# Substitutions in an antibody Fv against ribosomal protein L38e

The target is archaeal 50S ribosomal protein L38e: MPIEIHSKEEFLKIAERATECRVKRLKNVVKLKLRTKKYLYTLKVKPEEADEILRNIKVKVVEV

The starting Fv, with heavy (HC) and light (LC) chains each numbered sequentially: VH: EVQLVESGGGLVQPGGSLRLSCAASGFTFNYGYFHWVRQAPGKGLEWVASIDLSTGTTSYADSVKGRFTISADTSKNTAYLQMNSLRAEDTAVYYCARELLGGSSSSGGNYRNYWGQGTLVTVSS VL: DIQMTQSPSSLSASVGDRVTITCRASQSIYNALAWYQQKPGKAPKLLIYSADVLQSGVPSRFSGSRSGTDFTLTISSLQPEDFATYYCQQLFKFPWTFGQGTKVEIK

A model of the two together, with the target as the first chain:
């Protein structure tokens, strides 16, 4: 049961304790999912913002 | 096995035009970015332009806006830089770079960034 | 625009020395910083991305670190092939910006 988050800043903070990030690229939106020990977090962003995030994070990124 | 080959550089007078090409091989993906980065003789690196292959979105440095146009042909895995109204200040080696975000665990992590060897553009007054 | 202030502009060092190069961003870029090595007549080569993640195939004597908006590239024991110019680059937002470069020369 994923927790939806709504900002890049919040996503980047959670990513510091995540073990994996999954990326699903749709036509006009990108879904980013962070797996932490307790929860799965989901962020929907425009492609440009997703790319800014992906240049920032260190955890394993998997395209789905 | 990934290669980027720039072409189209040369000598041109101020006010002239050139079109640079960057052909990528060893890739099968039609997403990610092409970037152009230039380096004037004896100077540092300056970002010029980018295109997001998945959306077609382009971005330009202020120094080239209105004069340069980046485009791509995904069927040829090739990017282009149309340079108009060239100035002496545009003299540089122009590198193309191919950026892929995210990836498989076997391809060297989350970030792949490949560069060509550059093509020289000389704008002489 | 985000300015990247790189220091020093040049340095002289001997084989075996520890070398440290710094970049400061004019605003927060989180971890969106890359380090490049460039030898004369060659394209830049990516060494480090996301501030401290070593690119595949890059020797482990290279490392990166971040403290706030200050970023450091360290070469723990300089080798003859490491004499080059090094650049940092912020990847946080367009326009992308580079530091002005650090030329590492043989003493």
């Amino acid at each position: 049961m994923p927790i939806e988050i709504h900002s890049k800043e919040e996503f980047l903070k959670i990513a510091e304790r995540a073990t994996e990030c999954r990326v699903k690229r749709l036509k006009n939106v990108v879904k980013l999912k962070l797996r932490t020990k307790k929860y799965l977090y989901t962020l929907k962003v425009k492609p440009e913002e997703a790319d800014e995030i992906l240049r920032n994070i260190k955890v394993k990124v998997v395209e789905v | 096995e990934v290669q980027l080959v720039e072409s189209g550089g040369g000598l041109v007078q101020p006010g002239g035009s050139l079109r640079l090409s960057c052909a990528a091989s060893g890739f099968t993906f039609n997403y990610g970015y092409f970037h152009w980065v230039r380096q004037a003789p004896g100077k540092g690196l300056e970002w010029v332009a980018s295109i997001d292959l998945s959306t077609g979105t382009t971005s330009y440095a202020d120094s080239v806006k209105g004069r340069f146009t980046i485009s791509a042909d995904t069927s040829k895995n090739t990017a282009y830089l149309q340079m108009n109204s060239l100035r002496a200040e545009d003299t540089a080696v122009y590198y193309c770079a191919r950026e892929l975000l995210g990836g498989s665990s076997s391809s060297g992590g989350n970030y792949r960034n490949y560069w060509g060897q550059g093509t020289l553009v000389t704008v002489s007054s | 625009d985000i300015q990247m202030t790189q220091s020093p502009s040049s340095l002289s060092a001997s084989v075996g020395d520890r070398v440290t190069i710094t970049c400061r961003a004019s605003q927060s870029i989180y971890n969106a910083l890359a380090w490049y090595q460039q030898k004369p007549g060659k394209a830049p080569k990516l060494l480090i991305y996301s501030a401290d993640v070593l690119q595949s195939g890059v020797p482990s004597r290279f490392s990166g670190s971040r403290s706030g908006t200050d970023f450091t590239l360290t070469i723990s024991s300089l080798q003859p092939e490491d004499f080059a110019t090094y650049y940092c680059q912020q990847l946080f937002k367009f326009p992308w910006t580079f530091g002005q470069g650090t030329k590492v020369e043989i003493k």

All structures and binding changes here are computed predictions, not measurements.

Trial 1. The substitutions are HC Tyr31 to Phe and LC Ile29 to Lys, Ser50 to Phe and Leu91 to Pro. LC Ser50 hydrogen-bonds to the target backbone at Arg55 and Ile57, and LC Leu91 rests on Arg55. The other two graze the target. Computed for this set: weaker binding. LC Phe50 lies against target Ile57 and Lys58 but has no hydroxyl to replace those bonds, a plausible cost. The starting design remains the parent sequence.

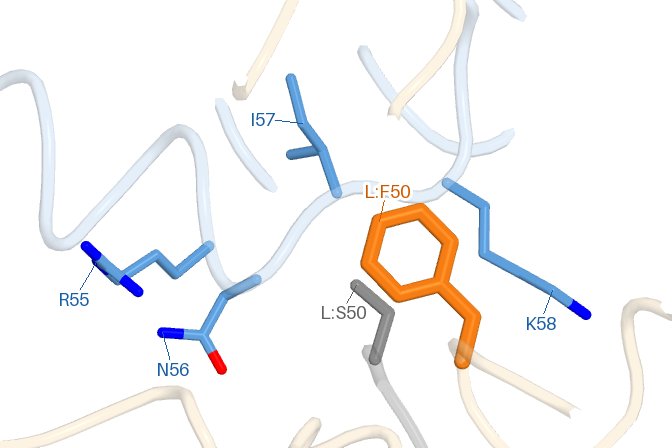
LC Ser50 to Phe beside target Arg55, Ile57 and Lys58, with the old side chain gray, the new one orange and target residues blue. Dashes in these pictures mark polar contacts in a single prediction; the text goes by what most predictions agree on, which may be fewer bonds.

Trial 2. HC Leu101 goes to Phe, with LC Ala32 to Gly, Val53 to Ile and Phe92 to Val. HC Leu101, in CDR-H3, sits on target Asp51, Leu54 and Arg55. LC Ala32 brushes Arg55 and Asn56, LC Val53 meets Lys58, and LC Phe92 meets Lys8. The set appears to impair predicted binding. HC Phe101 and LC Ile53 find no new partners despite their size, while LC Val92 loses target Lys8. No single cause stands out.

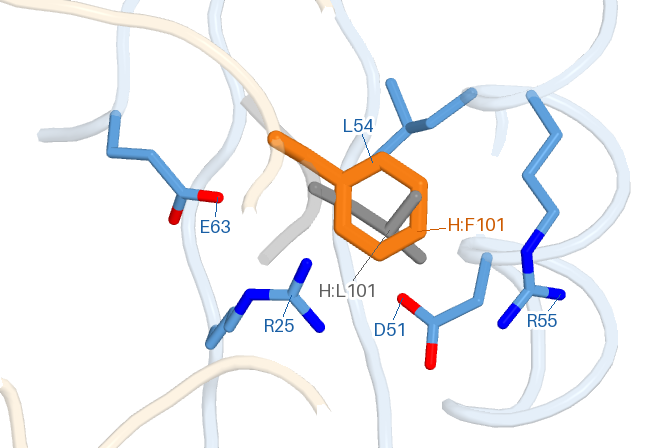
HC Leu101 to Phe near target Asp51, Leu54 and Arg55.

Trial 3. HC Gly102 and Gly103 both go to Leu, HC Tyr111 to Glu and LC Tyr30 to Phe. The glycines skim the target strand around Val61, HC Tyr111 grazes Arg55, and LC Tyr30 lies on Leu12. This variant, set against the parent sequence, is a weaker predicted binder. HC Leu102 gains packing on the strand, but LC Phe30 leaves target Leu12, and HC Leu101 and Glu111 lack contact with Arg55. Those losses may outweigh the gain.

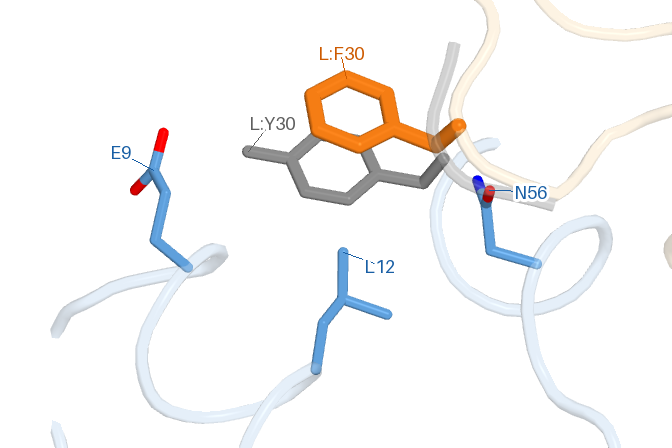
LC Tyr30 to Phe near target Glu9, Leu12 and Asn56.

Trial 4. HC Phe29, a CDR-H1 residue with no lasting target contact, goes to Asp. So, the variant versus the parent sequence: predicted binding is about the same. HC Asp29 also stays clear of the target, which probably explains the indifference, although HC Leu101 slips off target Leu54. The substitution is not kept.

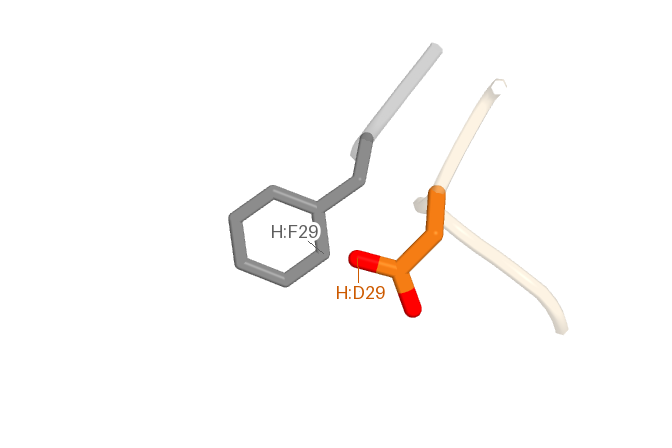
HC Phe29 to Asp, with no target residue close enough to draw.

Trial 5. LC Trp96, which lies against target Arg55 from CDR-L3, goes to Phe. The model says this strengthens the interface. The smaller ring keeps that contact, and HC Tyr33 now joins it. HC Tyr31 and the HC Gly103 backbone engage target Glu63, while HC Asn110 gives up its contacts with Lys58 to Lys60. Phe may leave room for a closer fit around the arginine. This variant becomes the parent sequence.

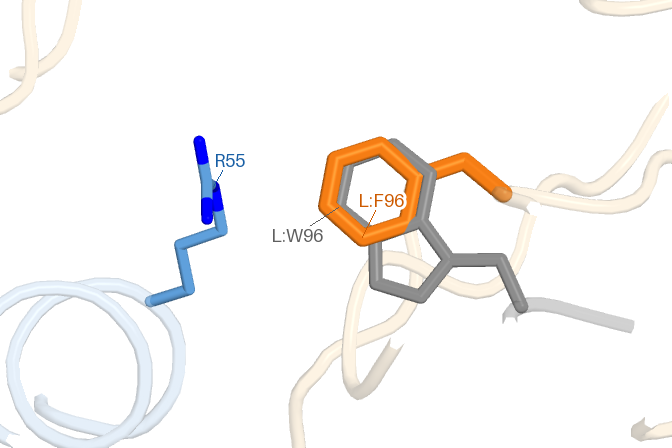
LC Trp96 to Phe beside target Arg55.

Trial 6. HC Asp52, in CDR-H2 and close to the like-charged target Asp51, goes to Met. Model output: impaired binding. HC Met52 removes the charge pairing and settles on target Pro47 and Glu48. Both changes look helpful, so the contacts do not explain the result.

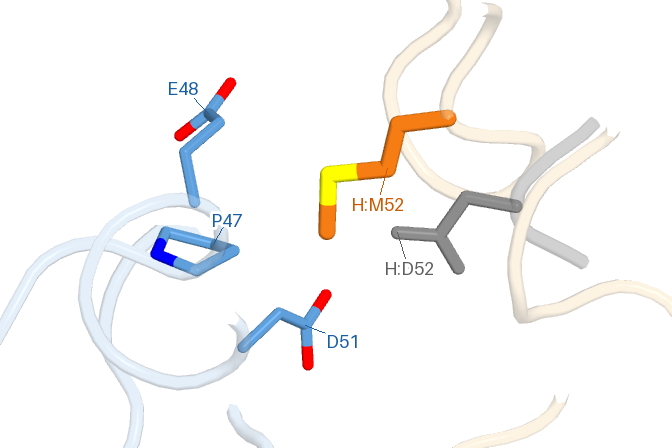
HC Asp52 to Met near target Pro47, Glu48 and Asp51.

Trial 7. HC Phe29 goes to Asp, HC Leu101 to Tyr, HC Gly103 to Ser and LC Phe96 back to Trp. HC Phe29 is away from the target, HC Leu101 covers Asp51, Leu54 and Arg55, HC Gly103 makes backbone hydrogen bonds with Val61 and Glu63, and LC Phe96 meets Arg55. Computed for this set: much weaker binding. No reliable pose emerges. HC Asp29 and LC Trp96 have each appeared in bound models, so crowding at HC 101 or 103 is the likelier cause.

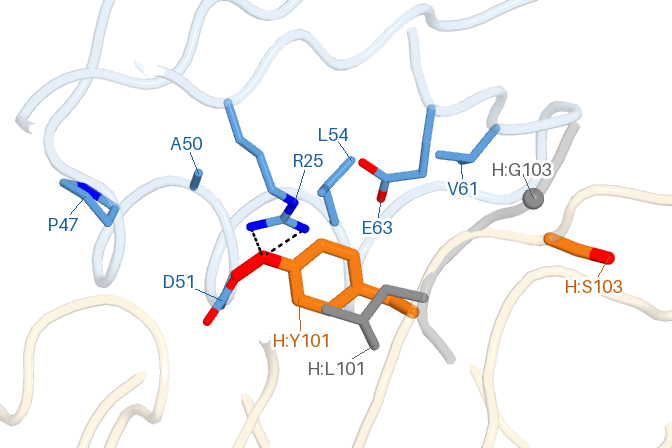
HC Leu101 to Tyr and Gly103 to Ser near target Asp51, Leu54, Val61 and Glu63.

Trial 8. The substitutions, all HC, are Asp52 to Met, Leu100 to Val, Ser105 to Tyr and Asn110 to Arg. HC Asp52 is near target Asp51, HC Leu100 has no stable contact, and HC Ser105 and Asn110 skim the strand from Lys60 to Val62. Together they appear to improve predicted binding. HC Tyr105 covers target Glu20 and Val62 and hydrogen-bonds to Arg22. HC Met52 again meets Pro47 and Glu48, and HC Thr57 gains a bond to Glu48. HC Val100 and Arg110 add little contact. The tyrosine is a plausible contributor, since Met52 alone was unfavorable, but its effect is not isolated. All four enter the parent sequence.

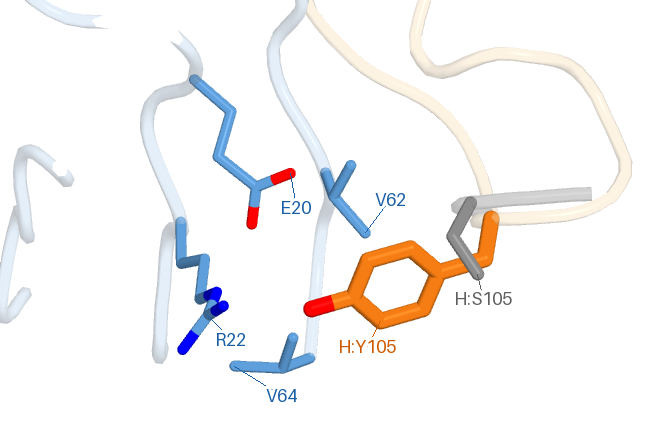
HC Ser105 to Tyr near target Glu20, Arg22 and Val62.

Trial 9. The substitutions, all LC, are Ala32 to Tyr, Ser50 to Gly, Leu91 to Phe and Phe92 to Trp. LC Ala32 bonds through its backbone to target Asn56, and LC Ser50 bonds to the backbone of Arg55 and Ile57. LC Leu91 grazes Arg55, and LC Phe92 now rests on Glu52. This variant, set against the parent sequence, is a far weaker predicted binder. The model cannot place it with confidence. Larger rings may crowd the target helix just as the serine's hydroxyl is removed.

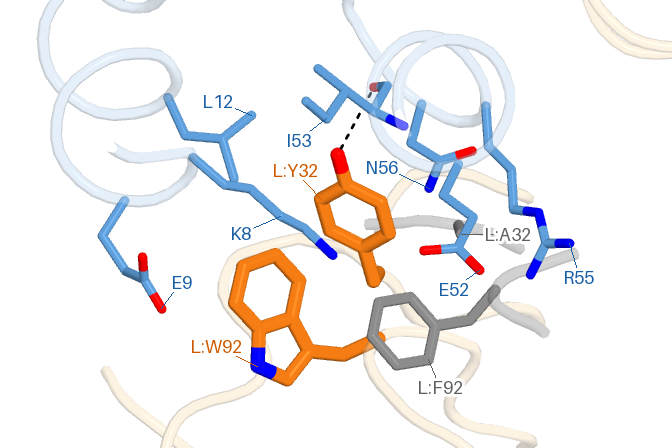
LC Ala32 to Tyr and Phe92 to Trp near target Glu52, Arg55 and Asn56.

Trial 10. HC Gly109, which pairs backbone to backbone with target Val61, goes to Glu. So, the variant versus the parent sequence: predicted binding is much weaker. HC Glu109 holds no stable contact, HC Gly103 also loses Val61, and other CDR-H3 residues find new partners. The loop probably needs glycine's small size or backbone freedom to lie along this strand.

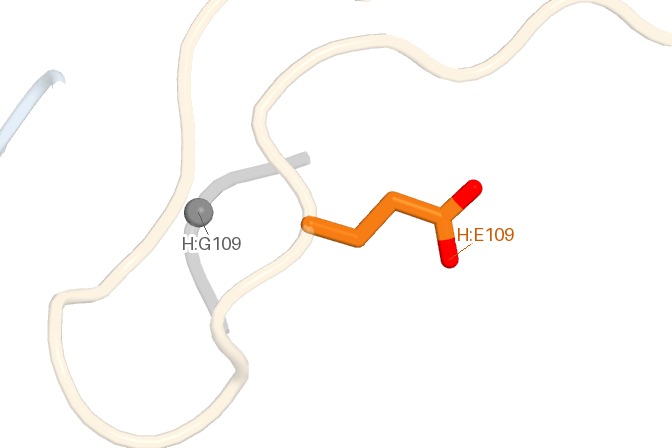
HC Gly109 to Glu, with the old binder laid onto the new pose and no target residue close enough to draw.

Trial 11. HC Tyr33 goes to Phe. This CDR-H1 tyrosine hydrogen-bonds to target Asp51 and lies against Asp51 and Arg55. The model says the substitution greatly weakens the interface. The ring keeps its packing, but the hydrogen bond is gone. Since only a hydroxyl is removed, the target carboxylate likely needs that donor once the binder covers it.

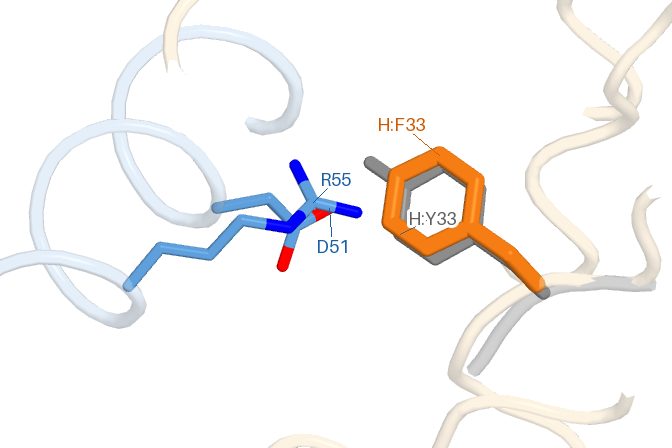
HC Tyr33 to Phe beside target Asp51 and Arg55.

Trial 12. LC Phe96, the ring against target Arg55, goes to Gly. Model output: severely impaired binding. LC Gly96 no longer reaches the target, and neighboring loops shift, costing LC Asn31 a bond to Asn56 and LC Asp52 its packing on Lys58. Taken with trial 5, this suggests that the site wants to be filled, with Phe fitting better than Trp.

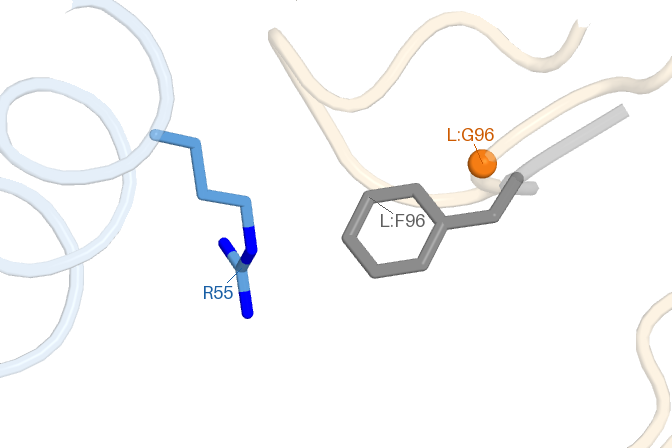
LC Phe96 to Gly beside target Arg55.

Trial 13. HC Tyr31 goes to Asn, HC Thr57 to Asp, LC Tyr30 to Arg and LC Leu91 to Tyr. HC Tyr31 rests on target Glu63 and HC Thr57 bonds to Glu48, while LC Tyr30 and Leu91 brush Asn56 and Arg55, respectively. Computed for this set: weaker binding. Both new LC residues gain packing, but HC Asn31 only grazes the target and LC Asn31 loses its bonds to Asn56. HC Asp57 puts a negative charge beside target Glu48, a likely penalty.

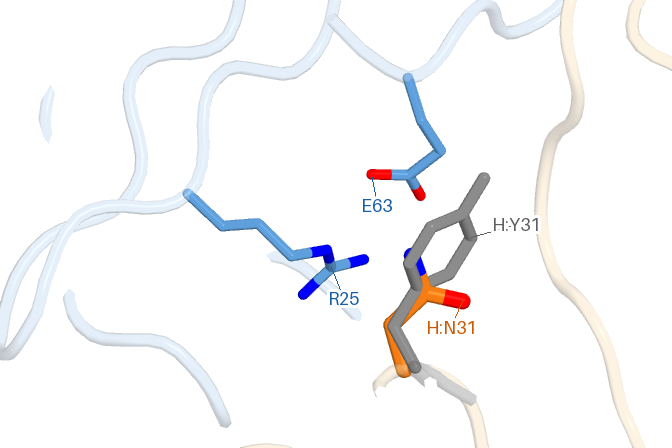
HC Tyr31 to Asn near target Arg25 and Glu63.

Trial 14. The substitutions, all LC, are Ile29 to Val, Ala32 to Leu, Val53 to Leu and Phe92 to Asn. LC Ile29 grazes target Asn56, and the LC Ala32 backbone bonds to it. LC Val53 meets Lys58, and LC Phe92 meets Glu52. The set appears to impair predicted binding severely. There is no dependable pose to inspect. As in trial 9, a bulky residue at LC 32 may obstruct a close backbone approach, though neither trial tests that alone.

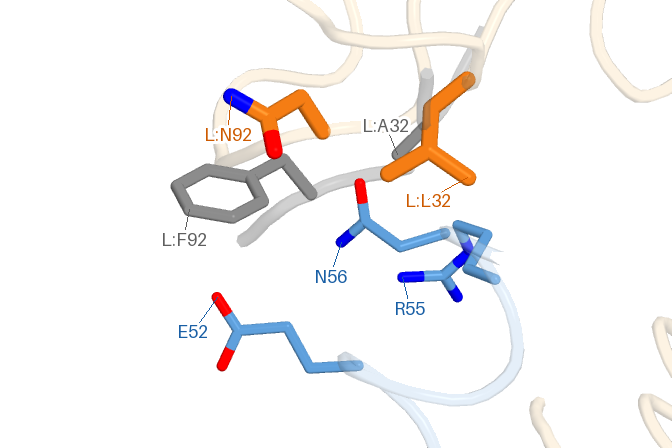
LC Ala32 to Leu and Phe92 to Asn near target Glu52, Arg55 and Asn56.

Trial 15. LC Phe92, in CDR-L3 against target Glu52, goes to Ser. This variant, set against the parent sequence, is a stronger predicted binder. LC Ser92 hardly reaches Glu52, but LC Tyr30 now settles on target Leu12 and Asn56. Removing the ring may let CDR-L1 seat better, and a small polar group may suit the acidic neighbor. The variant becomes the parent sequence.

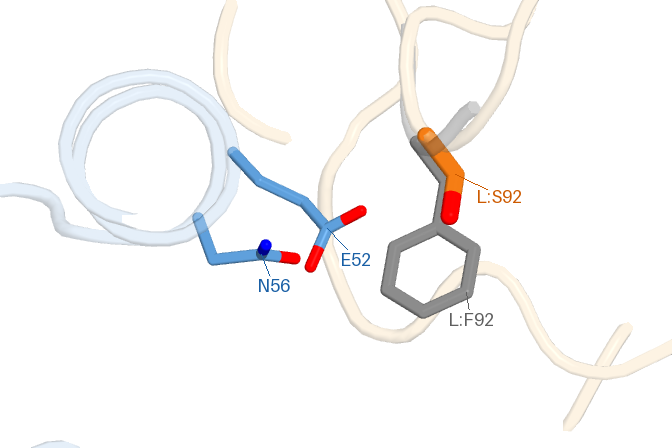
LC Phe92 to Ser near target Glu52 and Asn56.

Trial 16. HC Tyr31, resting on target Glu63, goes to Arg. So, the variant versus the parent sequence: computed binding is about equal. HC Arg31 only brushes Glu63 and forms no salt bridge despite the opposite charge. The tyrosine's packing seems dispensable, but the substitution brings no clear gain and is not kept.

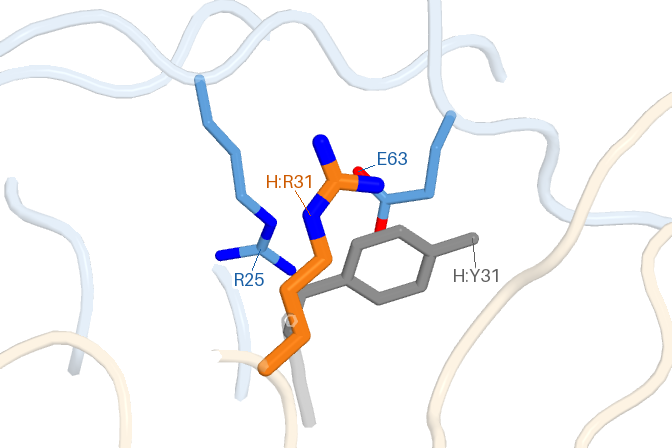
HC Tyr31 to Arg near target Arg25 and Glu63.

Trial 17. HC Tyr31 and Leu101 both go to Phe, LC Ala32 to Ser and LC Ser92 to Tyr. HC Tyr31 meets target Glu63, and HC Leu101 covers Asp51, Leu54 and Arg55. LC Ala32 rests on Arg55 and bonds to Asn56, and LC Ser92 grazes Glu52. The model says this set greatly weakens the interface. Both phenylalanines keep their packing and LC Tyr92 bonds to target Lys8, but LC Tyr30, Asn31 and Ser32 all lose contacts with Asn56. The changes at LC 32 and 92 may unseat CDR-L1, though the four effects cannot be separated.

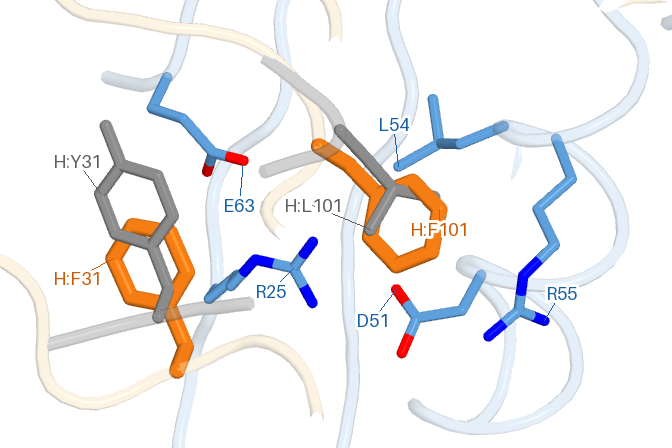
HC Leu101 to Phe and Tyr31 to Phe near target Arg25, Asp51, Leu54, Arg55 and Glu63.

The best design is the trial 15 variant, which has a confidently modelled interface and far better predicted binding than the start. It carries HC Met52, Val100, Tyr105 and Arg110, with LC Ser92 and Phe96.

Its sequence is: VH: EVQLVESGGGLVQPGGSLRLSCAASGFTFNYGYFHWVRQAPGKGLEWVASIMLSTGTTSYADSVKGRFTISADTSKNTAYLQMNSLRAEDTAVYYCAREVLGGSYSSGGRYRNYWGQGTLVTVSS VL: DIQMTQSPSSLSASVGDRVTITCRASQSIYNALAWYQQKPGKAPKLLIYSADVLQSGVPSRFSGSRSGTDFTLTISSLQPEDFATYYCQQLSKFPFTFGQGTKVEIK

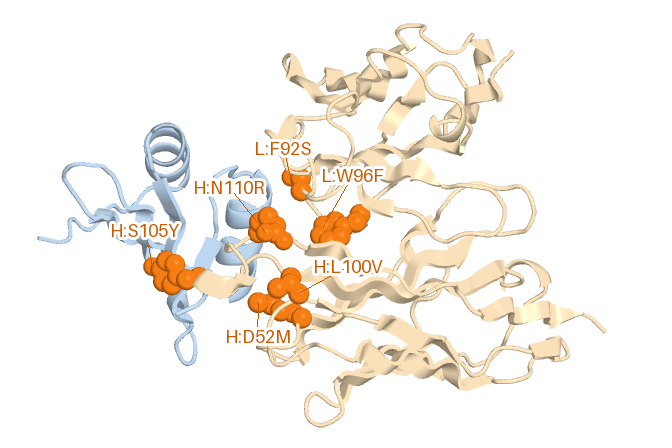
The final complex, with the target pale blue, the binder pale orange and side chains that differ from the start as orange spheres.

The predictions favor a binder built around the target helix bearing Asp51 and Arg55. Asp51 wants a hydrogen-bond donor, supplied by HC Tyr33. Arg55 takes a salt bridge from HC Glu99 and packing from HC Leu101 and a medium-sized ring at LC 96. On one side, the target's Val61 to Glu63 strand pairs with the backbone of HC Gly103 and Gly109, while HC Tyr105 reaches Glu20 and Arg22. On the other, small residues at LC 32 and 92 appear to let CDR-L1 meet target Leu12 and Asn56. LC Ser50 bonds to the target backbone nearby, and LC Asp52 forms a salt bridge with Lys58.

Single substitutions argue against removing the HC Tyr33 hydroxyl, emptying LC 96, putting Glu at HC 109 or introducing HC Met52 alone. With less certainty, combined substitutions argue against bulk at LC 32, rings at HC 101, loss of LC Ser50 and an acidic residue facing target Glu48.